Substitutions in a nanobody designed against bacterial steroid delta-isomerase

The target was bacterial steroid delta-isomerase: MRAAMQEYIDAFNRRDAEAVIALYADDASVEDPVGTEPKVGIEAIAEFYRYSVGLGAELSLVAPIRTSHANSAAMAFDVQVTLEQGPCLIRVIDVMTFNEAGKFTSMRAYWGPGDMAFQPAD

The starting nanobody, numbered sequentially along its chain, was: QLQLVESGGGLVQAGGSMRLSCAASGSIRGSYMGWHRQAPGKQRELVAAISSVDIYYDDSVKGRFTISRDNTKNTVYLQMNSLKVEDTAVYYCARIDFRGRDVKFYWGQGTQVTVSS

All structures and binding effects described here, however plausible, were predicted and not measured.

Round 1 made R101L in CDR3, where the arginine had formed salt bridges with target D32 and D94, hydrogen-bonded to Y8 and touched F77 and W111. Against the target, the R101L form was predicted to perform better than the starting design, and it became the baseline. The leucine lay against target F12 and V79, while binder W107 lost target Q85. A nonpolar side chain may have suited this largely hydrophobic pocket better because burying a charge costs hydration, even when salt bridges form.

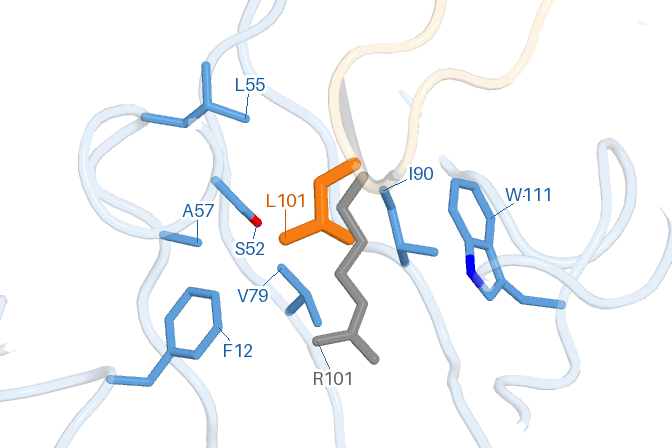
R101L, with the old side chain gray, the new one orange, and target residues including F12, V79 and W111 blue. Only one of the repeated predictions is pictured each time, with dashes for its possible hydrogen bonds; the discussion ignores those that don't recur across predictions.

Round 2 made L101Y, replacing the leucine that touched target F12 and V79. In the prediction, L101Y left the binder holding the target about as tightly, and leucine was retained. The tyrosine also reached target W111, but binder F98 lost target G112, and binder G100 lost its backbone hydrogen bond with target D32. These changes may have cancelled out.

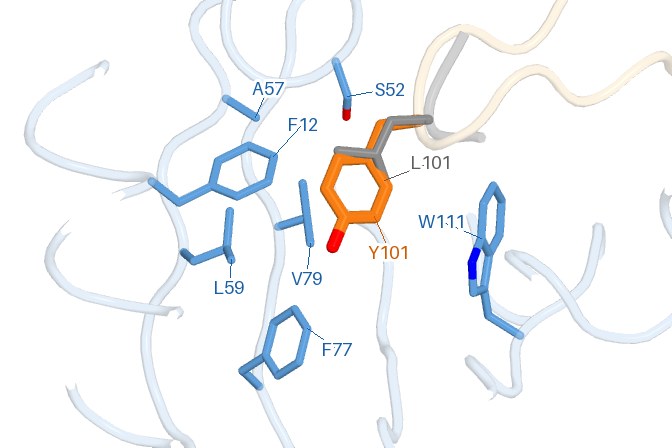
L101Y beside target F12, V79 and W111.

Round 3 made A49L in CDR2, where the alanine had rested against target P113. The variant's computed affinity was far lower than the baseline's. No reliable binding arrangement emerged, possibly because the space beside the proline could not admit a leucine.

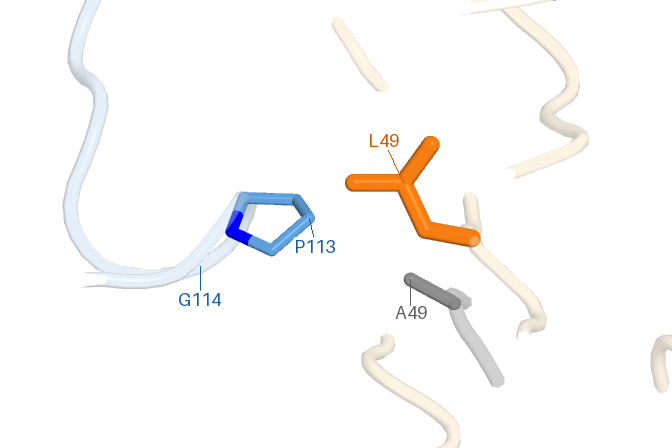
A49L beside target P113 and G114.

Round 4 made F98E+L101T in CDR3. The phenylalanine had touched target P33, W111, G112 and P113, and the leucine target F12 and V79. The binder bearing both substitutions was predicted to engage the target less tightly than the baseline did. The glutamate kept only target P33 and W111, and the threonine met target V79 and I90. Both substitutions removed hydrophobic surface, so either could have been responsible.

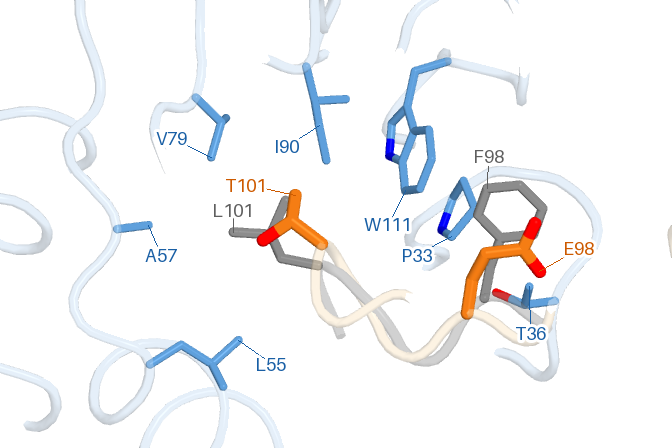
F98E+L101T near target P33, V79, I90 and W111.

Round 5 made L101I+V103L in CDR3, where the leucine had contacted target F12 and V79, and the valine target L83, W111 and M116. The variant showed far poorer predicted binding. It could not be placed on the target with confidence. Both side chains remained aliphatic, which suggested that branching or size mattered at one or both positions.

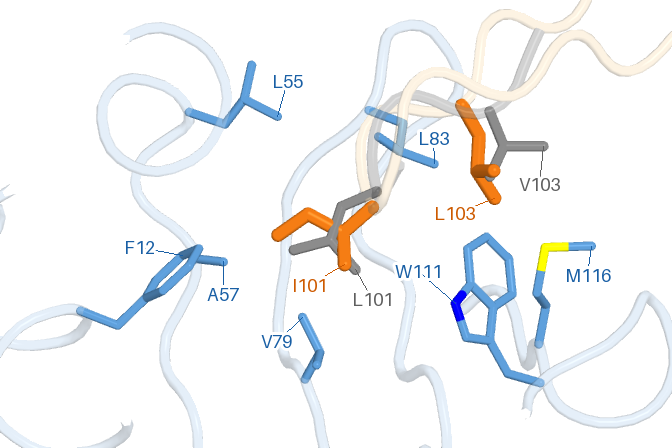
L101I+V103L near target F12, V79, L83, W111 and M116.

Round 6 made R99Y+L101F in CDR3. The arginine had no stable partner, and the leucine lay against target F12 and V79. With these substitutions, the complex was expected to form about as readily, and the baseline stood. The tyrosine met target K39, F48 and Y51, and the phenylalanine added target L55 and A57, while binder F98 lost target G112. The wider contact brought no evident net benefit, although opposing effects could not be excluded.

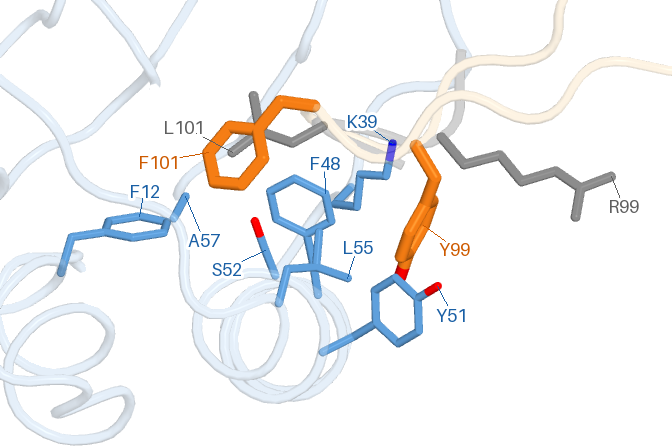
R99Y+L101F near target F12, K39, F48, Y51 and L55.

Round 7 made V53Y+R99N, at CDR2 and CDR3 positions that had no persistent contact with the target. This form was predicted to outperform the baseline, and both substitutions were carried forward. The asparagine hydrogen-bonded to target K39, whereas the tyrosine found no stable partner. Binder Q43, F98 and L101 gained target P120, M116 and L55, respectively, and binder D102 lost its hydrogen bond to target Y51. Replacing a positive charge near a lysine with a neutral hydrogen-bond acceptor plausibly helped, but neither substitution was tested alone.

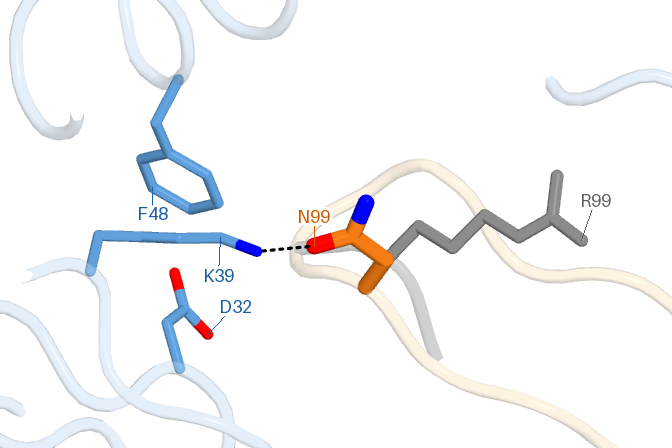
R99N beside target D32, K39 and F48.

Round 8 made L101F alone, replacing a leucine that now touched target L55 and V79. According to the prediction, L101F left the binder holding the target less tightly. The ring met target F12, A57 and V79, and binder D102 regained its bond to target Y51, but binder Q43 and F98 lost target P120 and M116. The larger side chain may have been accommodated at the expense of packing elsewhere.

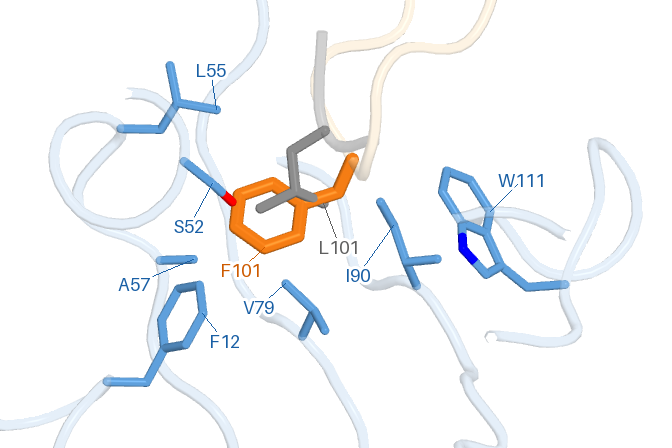
L101F beside target F12, L55, A57 and V79.

Round 9 made Y56S+G100L. The CDR2 tyrosine had covered target G114, and the CDR3 glycine had shared a backbone hydrogen bond with target D32. The variant's modelled affinity was far below the baseline's. No dependable complex was obtained. Loss of the aromatic cover or crowding at the glycine position could each have been the cause.

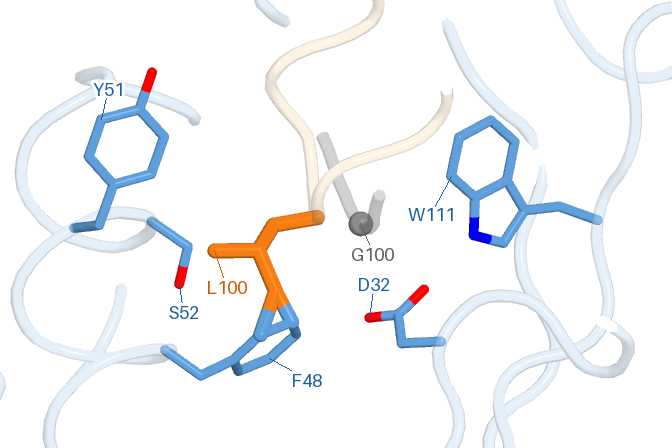
G100L beside target D32, F48 and S52.

Round 10 made Y32G+F105S. The CDR1 tyrosine had rested on target P113, and the CDR3 phenylalanine on target Q85 and F118. The binder bearing this pair was predicted to engage the target far less tightly than the baseline did. Its position on the target was uncertain, perhaps because removing both rings stripped away too much packing surface.

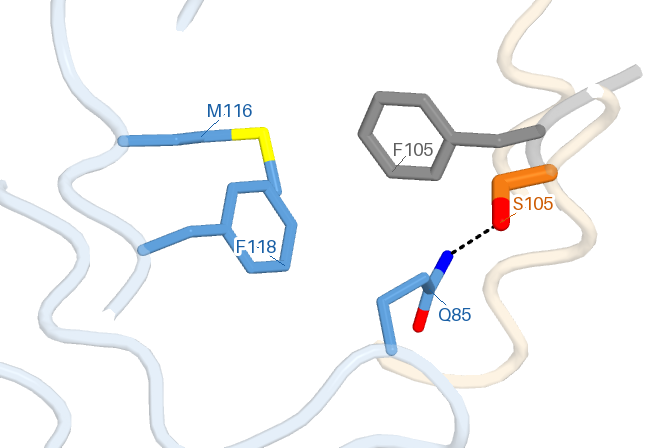
F105S beside target Q85, M116 and F118.

Round 11 made Y32L, changing only the tyrosine that lay against target P113. The variant showed much poorer computed binding. The leucine still touched the proline, but binder I96 and F98 no longer did, and F98 also lost target G112. Gains between binder N99, D102 and W107 and target F48, Y51 and Q85, respectively, did not compensate. The tyrosine therefore seemed to organize its neighbors around the proline.

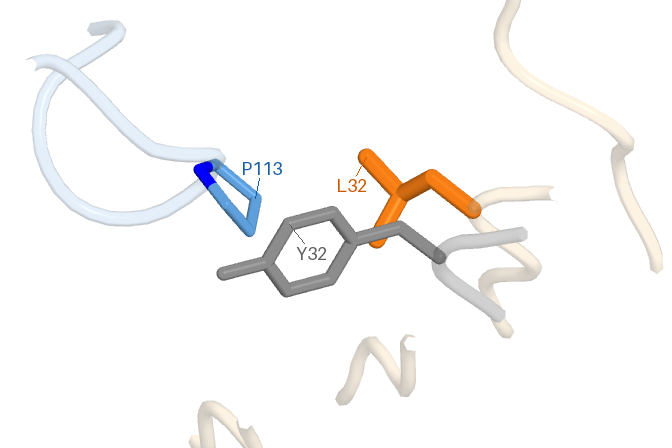
Y32L beside target P113.

Round 12 made G100K+L101Y. The glycine had bonded to the backbone of target D32, and the leucine had touched target L55 and V79. After these substitutions, the complex was expected to form far less readily. The lysine made a salt bridge with target D32, hydrogen-bonded to target Y8 and contacted target F12, F48, Y49 and S52, while the tyrosine met target F12 and V79. Binder N99 lost its bond to target K39, and binder F98 lost target M116. Since L101Y had been roughly neutral on an earlier baseline, burial of the long, charged lysine was the likelier cause.

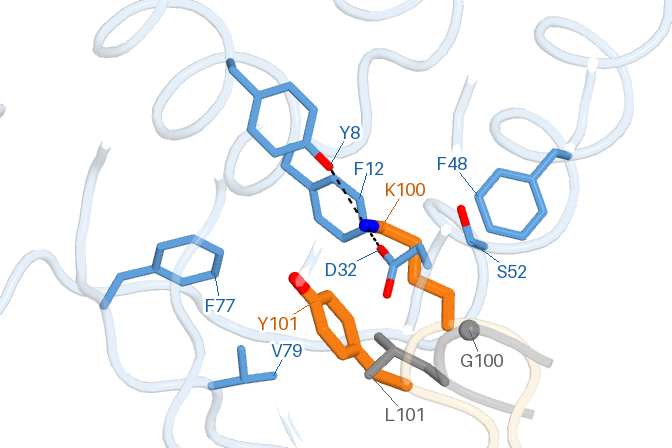
G100K+L101Y near target Y8, F12, D32, F48 and V79.

Round 13 made S31Y+F105Y. The CDR1 serine had no lasting contact, and the phenylalanine lay against target Q85 and F118. Against the target, this form was predicted to perform better than the baseline, and both substitutions were kept. Binder Y31 had no stable partner either, and binder Y105 retained only target Q85. The contacts did not explain the gain, which could not be assigned to either substitution.

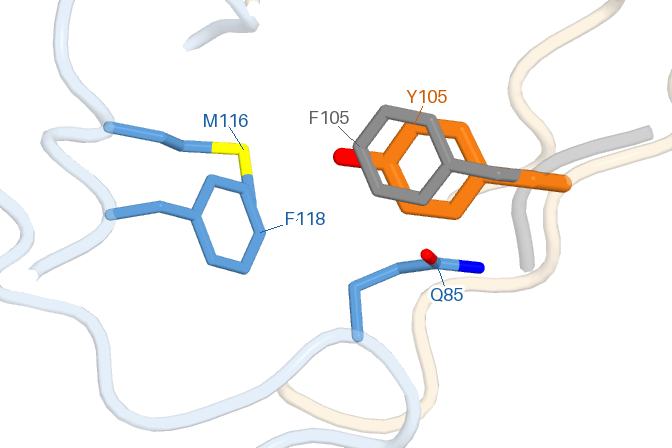
F105Y beside target Q85, M116 and F118.

Round 14 made Y32M+Y105W, replacing tyrosines that touched target P113 and Q85, respectively. In the model, the pair left the binder holding the target far less tightly. The methionine kept the proline contact, and the tryptophan spread over target L83, E84, Q85 and F118. However, binder I96 and F98 lost target P113, and binder L101 lost target L55. The resemblance to Y32L pointed to the missing ring at binder position 32, although the tryptophan may have contributed.

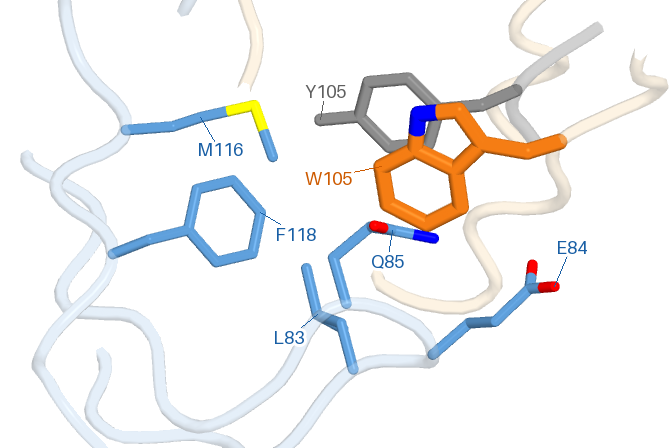
Y105W beside target L83, E84, Q85 and F118.

Round 15 made Y56N+G100N, replacing the tyrosine over target G114 and the glycine bonded to target D32. The variant's predicted affinity was far lower than the baseline's. Both interactions survived, and binder N100 added hydrogen bonds to target D32 and S52 and contact with target F48. The contacts thus gave no clear explanation. Strain from replacing glycine, the cost of burying an amide and thinner cover over target G114 were all possible.

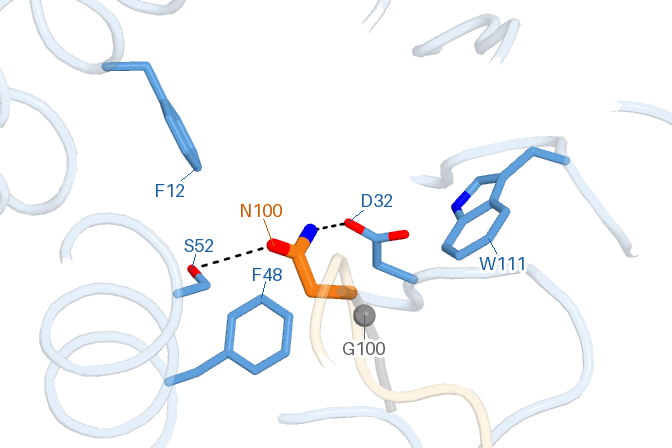
G100N beside target D32, F48 and S52.

Round 16 made S51N in CDR2, where the serine had no stable contact with the target. The binder bearing S51N was predicted to engage the target about as tightly as the baseline did, and serine was retained. The asparagine likewise found no partner, consistent with a position that contributed little to the interface.

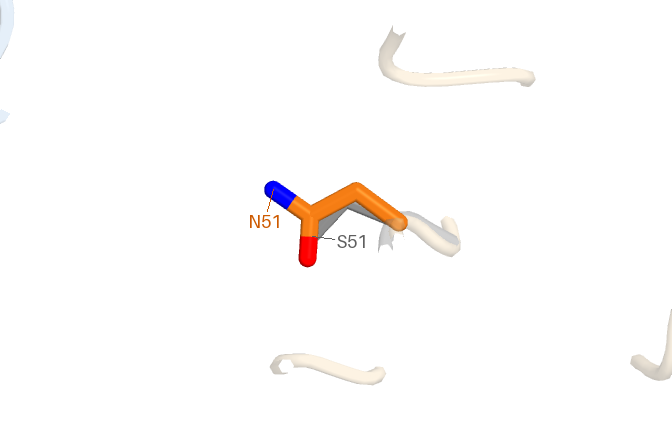
S51N, with no target residue near enough to be drawn.

Round 17 made Y32M+K104Y. The tyrosine had rested on target P113, and the CDR3 lysine had only grazed target E84. The variant showed far poorer modelled binding. The methionine still met the proline and the new tyrosine had no stable partner, but the binder shifted. Its L46 and A49 left target P113 and its Y56 left target G114, while its S51 and D54 moved onto the proline and L46 onto target F118. This again suggested that binder Y32 helped seat the interface, although K104Y was not tested separately.

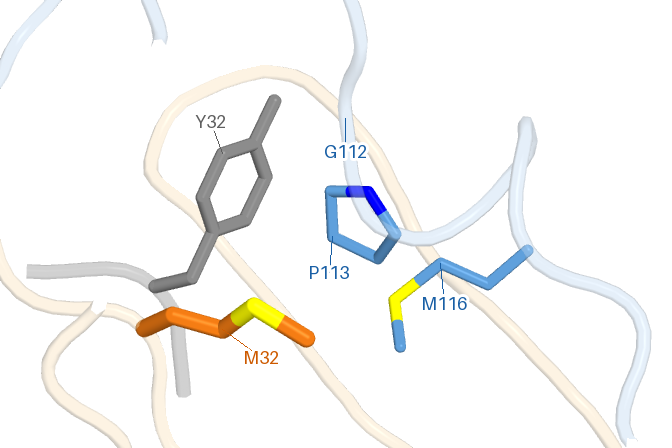
Y32M beside target G112, P113 and M116.

Round 18 made L101E, replacing the leucine that touched target L55 and V79. With this substitution, the complex was expected to form far less readily. The glutamate hydrogen-bonded to target S52 and lay against target F12, L55 and A57, while binder F98 lost target M116. The new bond probably could not repay the cost of placing a carboxylate in a mostly nonpolar pocket that already held acidic residues.

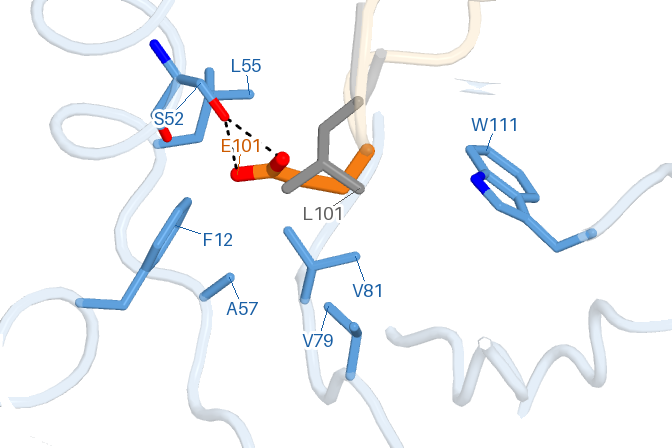
L101E beside target F12, S52, L55 and A57.

Round 19 made N99K+Y105Q. The asparagine had hydrogen-bonded to target K39, and the tyrosine had lain against target Q85. This form was predicted to perform far worse than the baseline. The lysine lost that bond and merely brushed target D32, the glutamine hydrogen-bonded to target Q85, and binder L101 lost target L55. Repulsion from target K39 and loss of aromatic packing were both plausible causes, and they could not be separated.

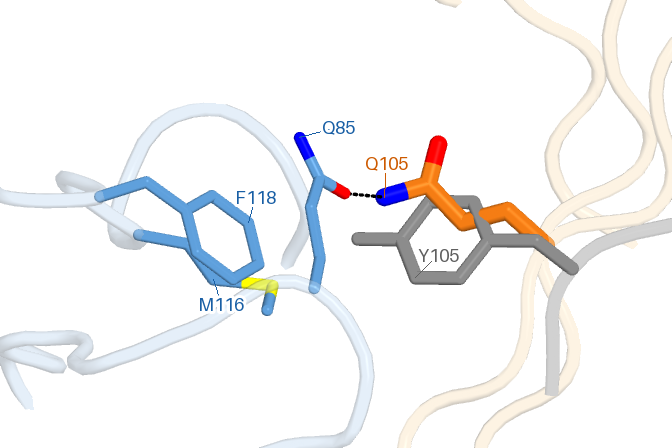
Y105Q beside target Q85, M116 and F118.

The best design was the baseline established in round 13, which carried S31Y+V53Y+R99N+R101L+F105Y. It was predicted to bind far better than the starting nanobody, with a confidently modelled interface.

Its sequence was: QLQLVESGGGLVQAGGSMRLSCAASGSIRGYYMGWHRQAPGKQRELVAAISSYDIYYDDSVKGRFTISRDNTKNTVYLQMNSLKVEDTAVYYCARIDFNGLDVKYYWGQGTQVTVSS

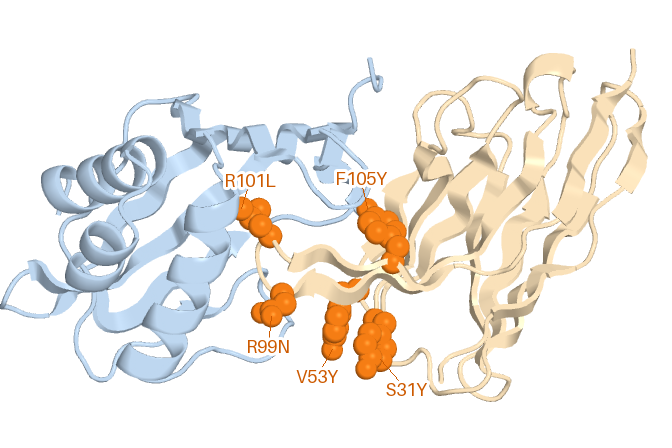
The whole final complex, with the target pale blue, the binder pale orange and the side chains that differ from the start shown as orange spheres.

Overall, the predictions favored a close nonpolar enclosure of target P113 and G114, built from binder Y32, L46, A49, Y56, I96 and F98. Single substitutions supported tyrosine at binder position 32 and a small side chain at 49. The case for aromatic residues at 56 and 98 rested on paired substitutions only. In CDR3, the predictions favored leucine at 101, against target L55 and V79; aromatic residues there were at best neutral, and either charge was worse. Paired substitutions further supported glycine at 100, bonded to the backbone of target D32, along with asparagine at 99 facing target K39, valine at 103 against target L83, W111 and M116, and tyrosine at 105 against target Q85. Binder Y31 and Y53 accompanied improvements but had no established role.

The changes to avoid, by these predictions, were removing the ring at binder position 32, adding bulk at 49 and placing a charge at 101, and probably also adding any side chain at 100. New hydrogen bonds and salt bridges were a poor guide on their own, since they repeatedly appeared in variants predicted to bind less well.